A single phenylalanine, the only one in its chain, sits on a strand of our target, the epsilon chain of bacterial ATP synthase. The binder is a nanobody of 118 residues. The structures and binding outcomes that follow are all computer predictions, not measurements.

Target: MANTLKLEIVTPSAVVYSEDVSLVALPGRQGDMGIYPNHVPLMTKVAAGEVEVTRDGQKEMLAVGEGFAEVTGDRVSILTDMAALEADIDEAKAEEALKAAEDRLKGESLSDEQVIAAEAAAAAALAQLKVKRRNR

Starting nanobody: QVQLQESGGGLVQPGGSLRLSCIASGRTFGLSLMGWFRQVPGKERTFVSGIFLDKGSTYYVNSVKGRFTISRDRAKNTVYLQMNSLKPEDTAVYYCAAADDEEEKTYWGQGTQVTVSS

Co-folded model of the target and the binder:
């Protein structure tokens, strides 16, 4: 009982994950960060990448975009632009999204905002592909 | 160092509204995220709402979606939480929080009490 924390992963449109878990590994700016129950309070930036969740001794994987994590007592909230469970990732669509983002970056006359958006889309798509392909 | 000062709490009847404010002062340039948390005595502090300062993206816990609105006044270094249709279960101490991107440090305000009671 005391060895769980409540994990919520939230996008602007939805709460994508909400479960009691025993461990969360999230992609930090300076490397992967493991969050156990009773972790010290922290709010930190989350890089686009893979989130690994341990629940009931089983591992679950999600892809996330860039965002922030809040860690307080027995709770972790990840606030991100994109989140998807491994089972919900369509590899072909993620490949298409990655190629589309890369093609946009080859365009001429991009504003700084357009470059930032295209880079974020590419990072999110790559995160999804990494999750889906991790056992290959 | 960053200091956060909340205001706007109080006593309100169910169905009522309150607007919380949080003013950030000090070295605020590096802040990337601000938000609101709340705490009921004897329980852990929980997330309510957040706003990315660069993108303007807003996030809400499901229990407050459609009722609470987070916003920012960039000129005043102030974040607001408009709380409408308040319910007794919204009763808590509300804390402002801010995250610094480079130092991976979280700043907290002192809290402001919100009480929803008949």
């Amino acid at each position: 009982m005391a060895n769980t924390l409540k994990l919520e992963i939230v996008t602007p449109s939805a709460v994508v994950y909400s479960e009691d878990v025993s461990l969360v590994a999230l992609p930090g700016r300076q490397g992967d960060m493991g969050i156990y129950p009773n972790h010290v309070p922290l709010m930190t930036k989350v890089a686009a990448g893979e989130v690994e969740v341990t629940r009931d001794g089983q591992k679950e994987m999600l892809a996330v975009g860039e965002g922030f994590a809040e860690v307080t007592g027995d709770r972790v909230s990840i606030l991100t632009d994109m989140a998807a469970l491994e089972a919900d990732i369509d590899e072909a669509k993620a490949e298409e999204a990655l190629k589309a983002a890369e093609d946009r970056l080859k365009g001429e006359s991009l504003s700084d905002e357009q470059v930032i958006a295209a880079e974020a889309a590419a990072a999110a798509a790559l995160a999804q592909l990494k999750v889906k392909r991790r056992n290959r | 160092q960053v200091q956060l000062q909340e205001s706007g709490g109080g006593l309100v009847q169910p169905g009522g509204s309150l607007r919380l404010s949080c003013i950030a002062s000090g070295r605020t340039f590096g802040l990337s995220l601000m938000g609101w948390f709340r705490q009921v005595p004897g329980k852990e502090r929980t997330f309510v709402s957040g706003i990315f300062l660069d993108k303007g993206s807003t996030y809400y816990v499901n229990s407050v979606k459609g009722r609470f609105t987070i916003s920012r006044d960039r000129a005043k270094n102030t974040v607001y939480l408009q709380m409408n249709s308040l319910k007794p279960e919204d009763t808590a101490v509300y804390y402002c929080a801010a995250a610094d991107d480079e130092e991976e440090k979280t700043y907290w305000g002192q809290g402001t009490q919100v009480t929803v009671s008949s």

Numbering is sequential along each chain rather than by an antibody scheme. Every mutation is in the binder, and each trial is compared with the parent, the best design so far.

## Trial 1: T58G, Y59I, T106R

T58G and Y59I trim two CDR2 side chains, and T106R adds a positive charge to CDR3. The model cannot place the starting nanobody reliably, so the old residues have no contacts we can trust. When you put these mutations into the binder, predicted affinity falls. The variant is not reliably placed either, which leaves no structural explanation, and the parent stays.

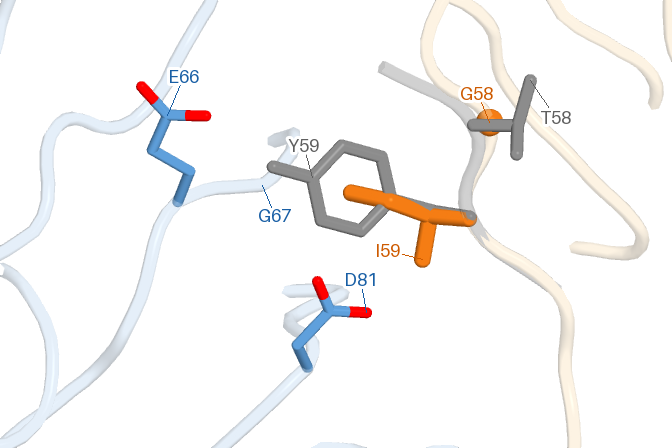
Y59I and T58G near target E66, G67 and D81, with the old binder laid onto the new pose, old side chains gray, new ones orange and target residues blue. Dashes in these pictures mark polar contacts in a single prediction; a bond that most other predictions lack is treated as absent in the text.

## Trial 2: K55H, E104F, T106L

K55H in CDR2 joins E104F and T106L in CDR3, trading three polar residues of unknown contacts for two rings and a leucine. Per the model, the set probably impairs recognition of the target. Docking remains uncertain, so we cannot say which mutation costs, and none is kept.

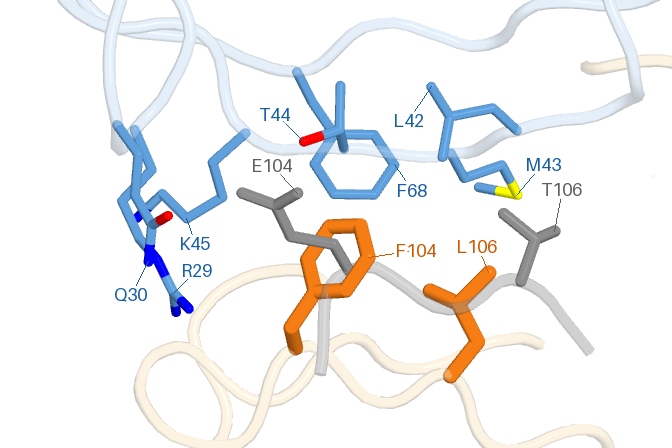
E104F and T106L with target R29, Q30, L42 to K45 and F68.

## Trial 3: Y59E, K105R, T106F

Y59E makes a CDR2 aromatic acidic, while in CDR3 K105R keeps a charge and T106F adds a ring. Again the old residues have no established partners. The computed verdict on this variant is detrimental. There is no dependable complex to interpret, and we keep the starting design.

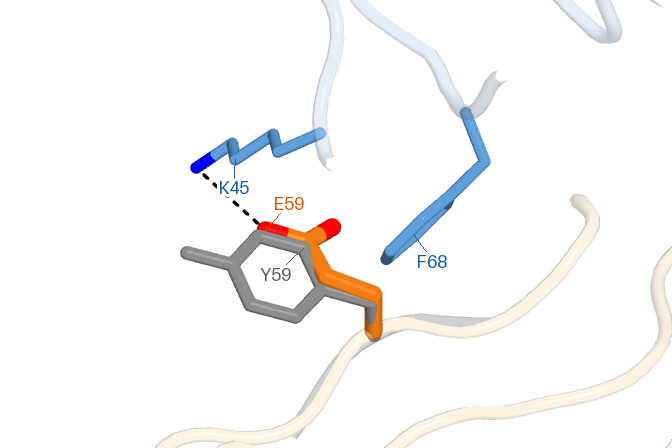
Y59E with target K45 and F68, the old binder laid onto the new pose.

## Trial 4: E102D

E102D shortens an acidic CDR3 side chain, as yet unplaced, by one methylene. Under this mutation, predicted affinity holds about steady. The binding mode is still unresolved. A small effect is reasonable for so conservative a swap, and the parent is unchanged.

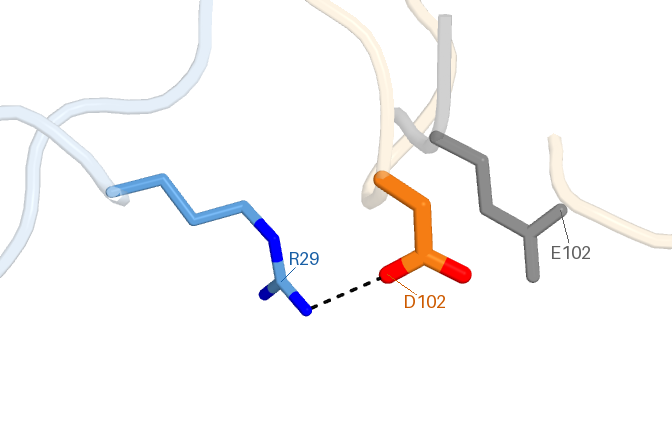
E102D beside target R29.

## Trial 5: F52M

F52M replaces a rigid CDR2 ring, whose contacts are unknown, with a flexible hydrophobic chain. With F52M, the modelled hold on the target tightens. A credible complex now appears, in which binder M52 rests against target G67. Glycine leaves the strand's backbone exposed, and methionine may fit that surface more easily than phenylalanine does. This variant becomes the parent.

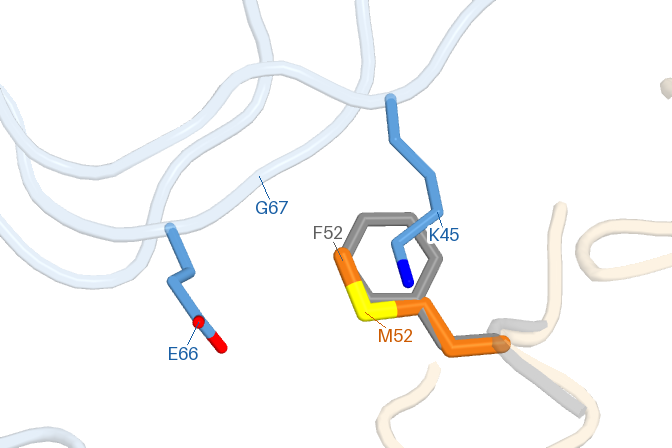
F52M with target K45, E66 and G67, the old binder laid onto the new pose.

## Trial 6: L33D

L33D puts an acid in CDR1, where the leucine lies against target M43, T44, K45 and F68, that lone phenylalanine. The L33D variant is predicted to bind far less strongly. The model no longer settles on a complex. Although target K45 offers an opposite charge, the likely problem is the cost of stripping water from a carboxylate between the methionine and the aromatic ring. The leucine stays.

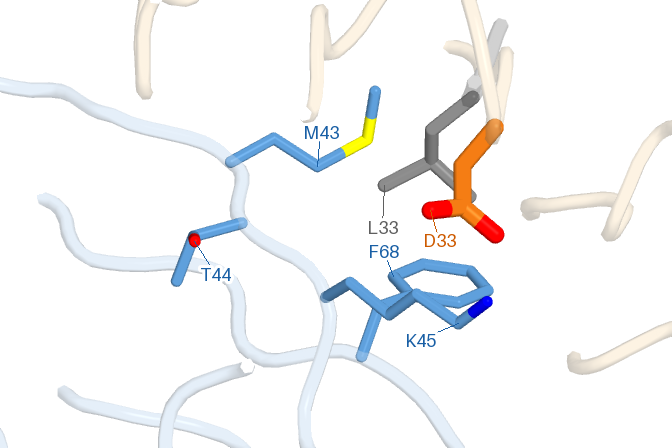
L33D with target M43, T44, K45 and F68.

## Trial 7: L33A, D54N, E104Y

L33A shrinks that same leucine. D54N neutralizes a CDR2 aspartate that forms a salt bridge with target K45, and E104Y replaces a CDR3 glutamate that only grazes target M33 and L42. When you put all three into the binder, predicted affinity rises sharply.

Binder A33 keeps only the contact with target F68, and N54 gives up the salt bridge, just brushing target E66 and I116. Binder Y104 lies against target M33 and T44 and hydrogen bonds to the backbone of G28 and G31. Elsewhere, binder K55 pairs with target D81, Y59 reaches target P12 and A99 meets target T44, while binder D101 leaves target R29.

The tyrosine is an attractive explanation, since it offers a ring to a partly nonpolar surface and a hydroxyl to a glycine-rich loop. The smaller alanine may also let the binder sit differently. No mutation is isolated, though, so the credit is shared, and all three go forward.

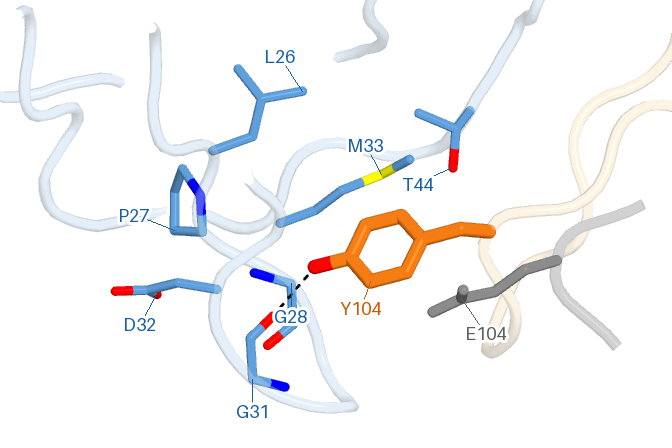
E104Y with target L26 to G28, G31 to M33 and T44.

## Trial 8: G30S, Y59L, E102D

G30S alters a CDR1 residue with no consistent target contact. Y59L removes a tyrosine that touches target P12, F68, L79 and T80 and hydrogen bonds to D81. E102D returns, now at a glutamate that skims target R29 and Q30. Per the model, this combination probably enhances recognition of the target.

Binder S30 stays off the target and D102 still skims R29, while L59 keeps just target F68 and L79. Binder M52 gains target L79 as binder F47 loses it, and framework R45 meets target P41. Leucine plausibly suits this hydrophobic patch well enough to offset the lost hydrogen bond, but its share cannot be separated from the others. This is the new parent.

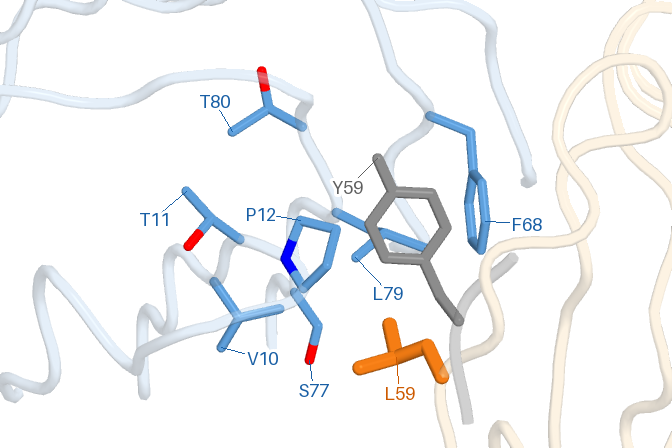
Y59L with target V10 to P12, F68, S77, L79 and T80.

## Trial 9: K105R

K105R swaps one base for another in CDR3, where the lysine makes only glancing contact with target M43. The computed verdict is strongly detrimental. The variant has no reliable docking, which so slight a contact does not explain. The bulkier guanidinium might disturb the loop between binder Y104 and T106, but that is conjecture. We retain the lysine.

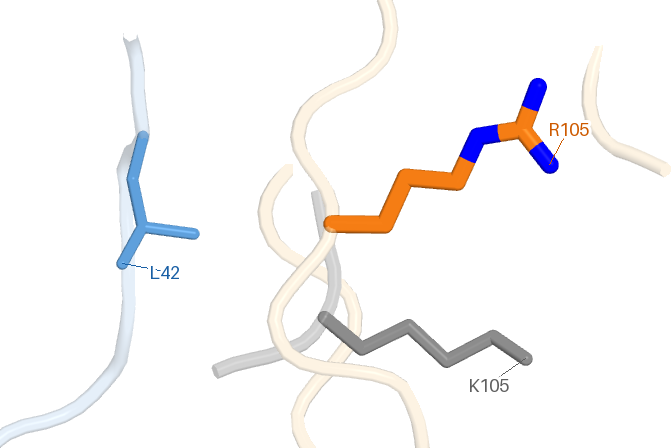
K105R beside target L42.

## Trial 10: M52F, N54D, E103Y

M52F and N54D restore two original CDR2 residues, and E103Y adds a ring to CDR3. In the parent, M52 covers target G67, F68 and L79, and N54 has no regular partner. E103 lies along target G28 and K45 and hydrogen bonds to the backbone of R29. Under these mutations, predicted affinity goes down steeply.

No trustworthy complex remains. Losing the methionine probably hurts, given trial 5, though removing an acid beside target K45 or restoring the aspartate could also contribute. The parent stands.

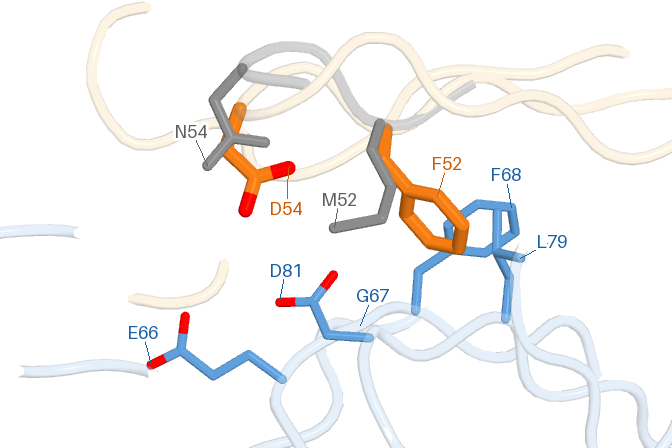
M52F and N54D with target E66 to F68, L79 and D81, the variant laid onto the parent's pose.

## Trial 11: A33H, G50R, Y104V

A33H enlarges the alanine against target F68. G50R puts a long cation where a CDR2 glycine lightly touches target M43 and F68. Y104V removes the ring against target M33 and T44, at a residue that also makes a backbone hydrogen bond with T44. With these mutations, the modelled hold loosens greatly.

The binder's placement becomes uncertain. Histidine and arginine may bring too much polar bulk to a hydrophobic surface, and valine lacks tyrosine's reach. Any of the three could be responsible, and none is adopted.

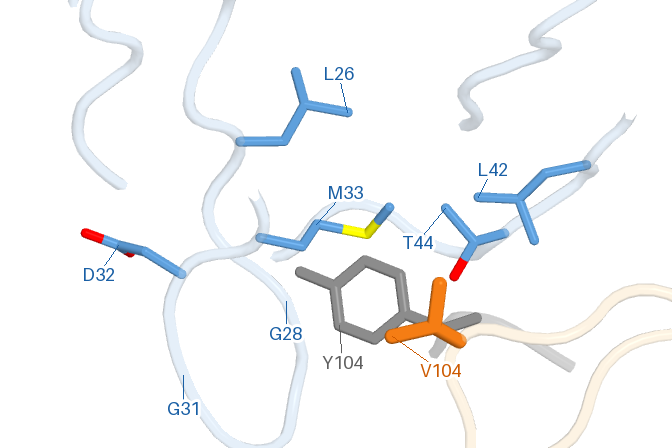
Y104V with target L26, G28, G31 to M33, L42 and T44.

## Trial 12: L59Q

L59Q substitutes an amide of similar size for the leucine that contacts target F68 and L79. The L59Q variant is expected to bind much less strongly. Glutamine still touches L79 but loses F68. Binder M52 also loses target L79, and binder A97 and T106 lose their packing against target M43. This single mutation suggests that a nonpolar side chain here helps seat the binder well beyond CDR2. Leucine is kept.

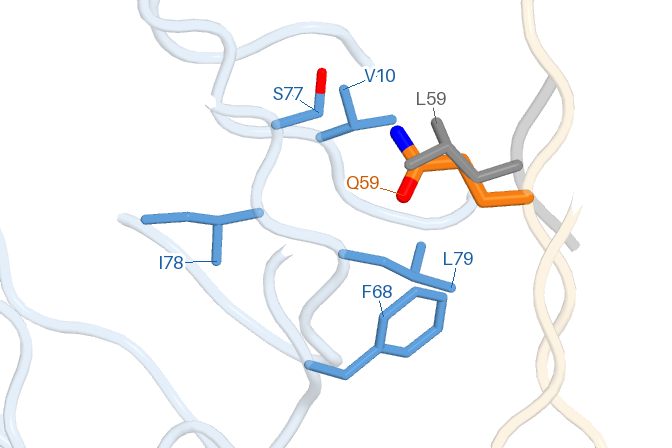
L59Q with target V10, F68 and S77 to L79.

## Trial 13: D102H, Y104R, T106V

D102H, Y104R and T106V all lie in CDR3. The aspartate grazes target R29 and the tyrosine sits against target M33 and T44. The threonine contacts target L42 and M43 and hydrogen bonds to the M43 backbone. When you put this trio into the binder, predicted affinity falls a long way.

The model cannot dock the variant with confidence. Valine has threonine's shape without its hydroxyl, and the other two mutations make the loop more positive near target R29 and K45. Both are plausible costs, neither is isolated, and the parent remains.

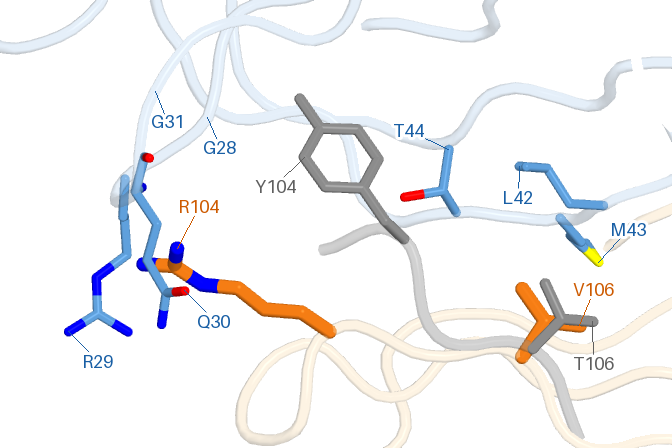
Y104R and T106V with target G28 to G31 and L42 to T44, the variant laid onto the parent's pose.

## Trial 14: F29S

F29S removes a CDR1 ring that makes no lasting contact with the target. Per the model, it probably impairs recognition severely. Serine makes no such contact either, and the one packing loss is between binder A97 and target M43, hardly enough to explain the result. A phenylalanine here often tucks into a nanobody's own core, so it may be supporting CDR1. F29 stays.

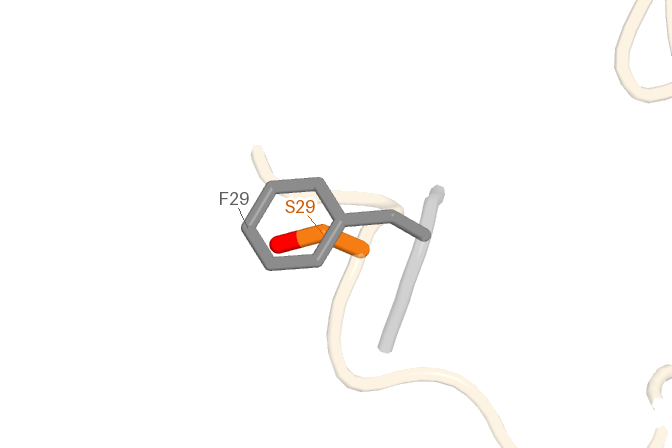
F29S, with no target residue close enough to be drawn.

## Trial 15: M34D, L59E, E103G

M34D makes an acid of a CDR1 methionine that brushes target M43, and L59E does the same to the leucine on target F68 and L79. E103G deletes the side chain that runs past target G28, R29 and K45. The computed verdict is heavily detrimental.

The complex is again undefined. Glutamate at 59 probably shares the difficulty of glutamine, but position 34 usually faces the nanobody's core, and glycine could loosen CDR3, so the blame cannot be assigned. The variant is dropped.

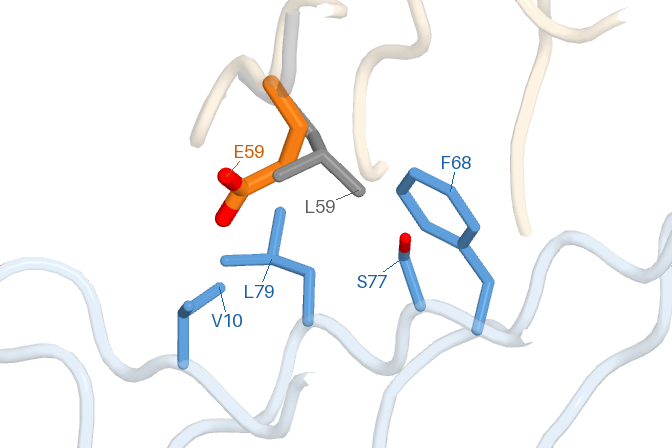
L59E with target V10, F68, S77 and L79, the variant laid onto the parent's pose.

## What the target wants

The best design is that of trial 8, carrying G30S, L33A, F52M, D54N, Y59L, E102D and E104Y. It has a confidently modelled interface and is predicted to bind far better than the start.

Final nanobody: QVQLQESGGGLVQPGGSLRLSCIASGRTFSLSAMGWFRQVPGKERTFVSGIMLNKGSTLYVNSVKGRFTISRDRAKNTVYLQMNSLKPEDTAVYYCAAADDDEYKTYWGQGTQVTVSS

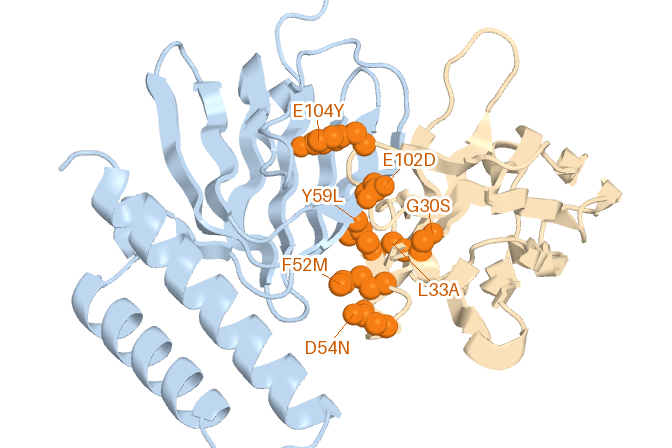
The whole final complex, with the target pale blue, the binder pale orange and side chains that differ from the start as orange spheres.

The predictions favor nonpolar cover for target G67, F68 and L79, supplied by binder A33, M52, L59 and framework F47. Single mutations support methionine over phenylalanine at 52 and leucine over glutamine at 59. Position 33 works in the model with leucine or alanine, but not aspartate.

A second patch, target P41 to T44, takes binder A97, A99 and T106 along with framework F37, E44, R45 and W108. The favored design has an aromatic at 104, tyrosine, against target M33 and T44, and a small polar threonine at 106 bonding to the target backbone, though neither is tested alone. Charges sit where they have partners: binder K55 forms a salt bridge with target D81, and binder D101 forms one with target K45, with binder E103 alongside.

The predictions argue against charged or amide side chains on the hydrophobic patch around target F68. They also favor keeping binder F29 and K105, where F29S and K105R each cost heavily even though the original residues have little or no contact with the target.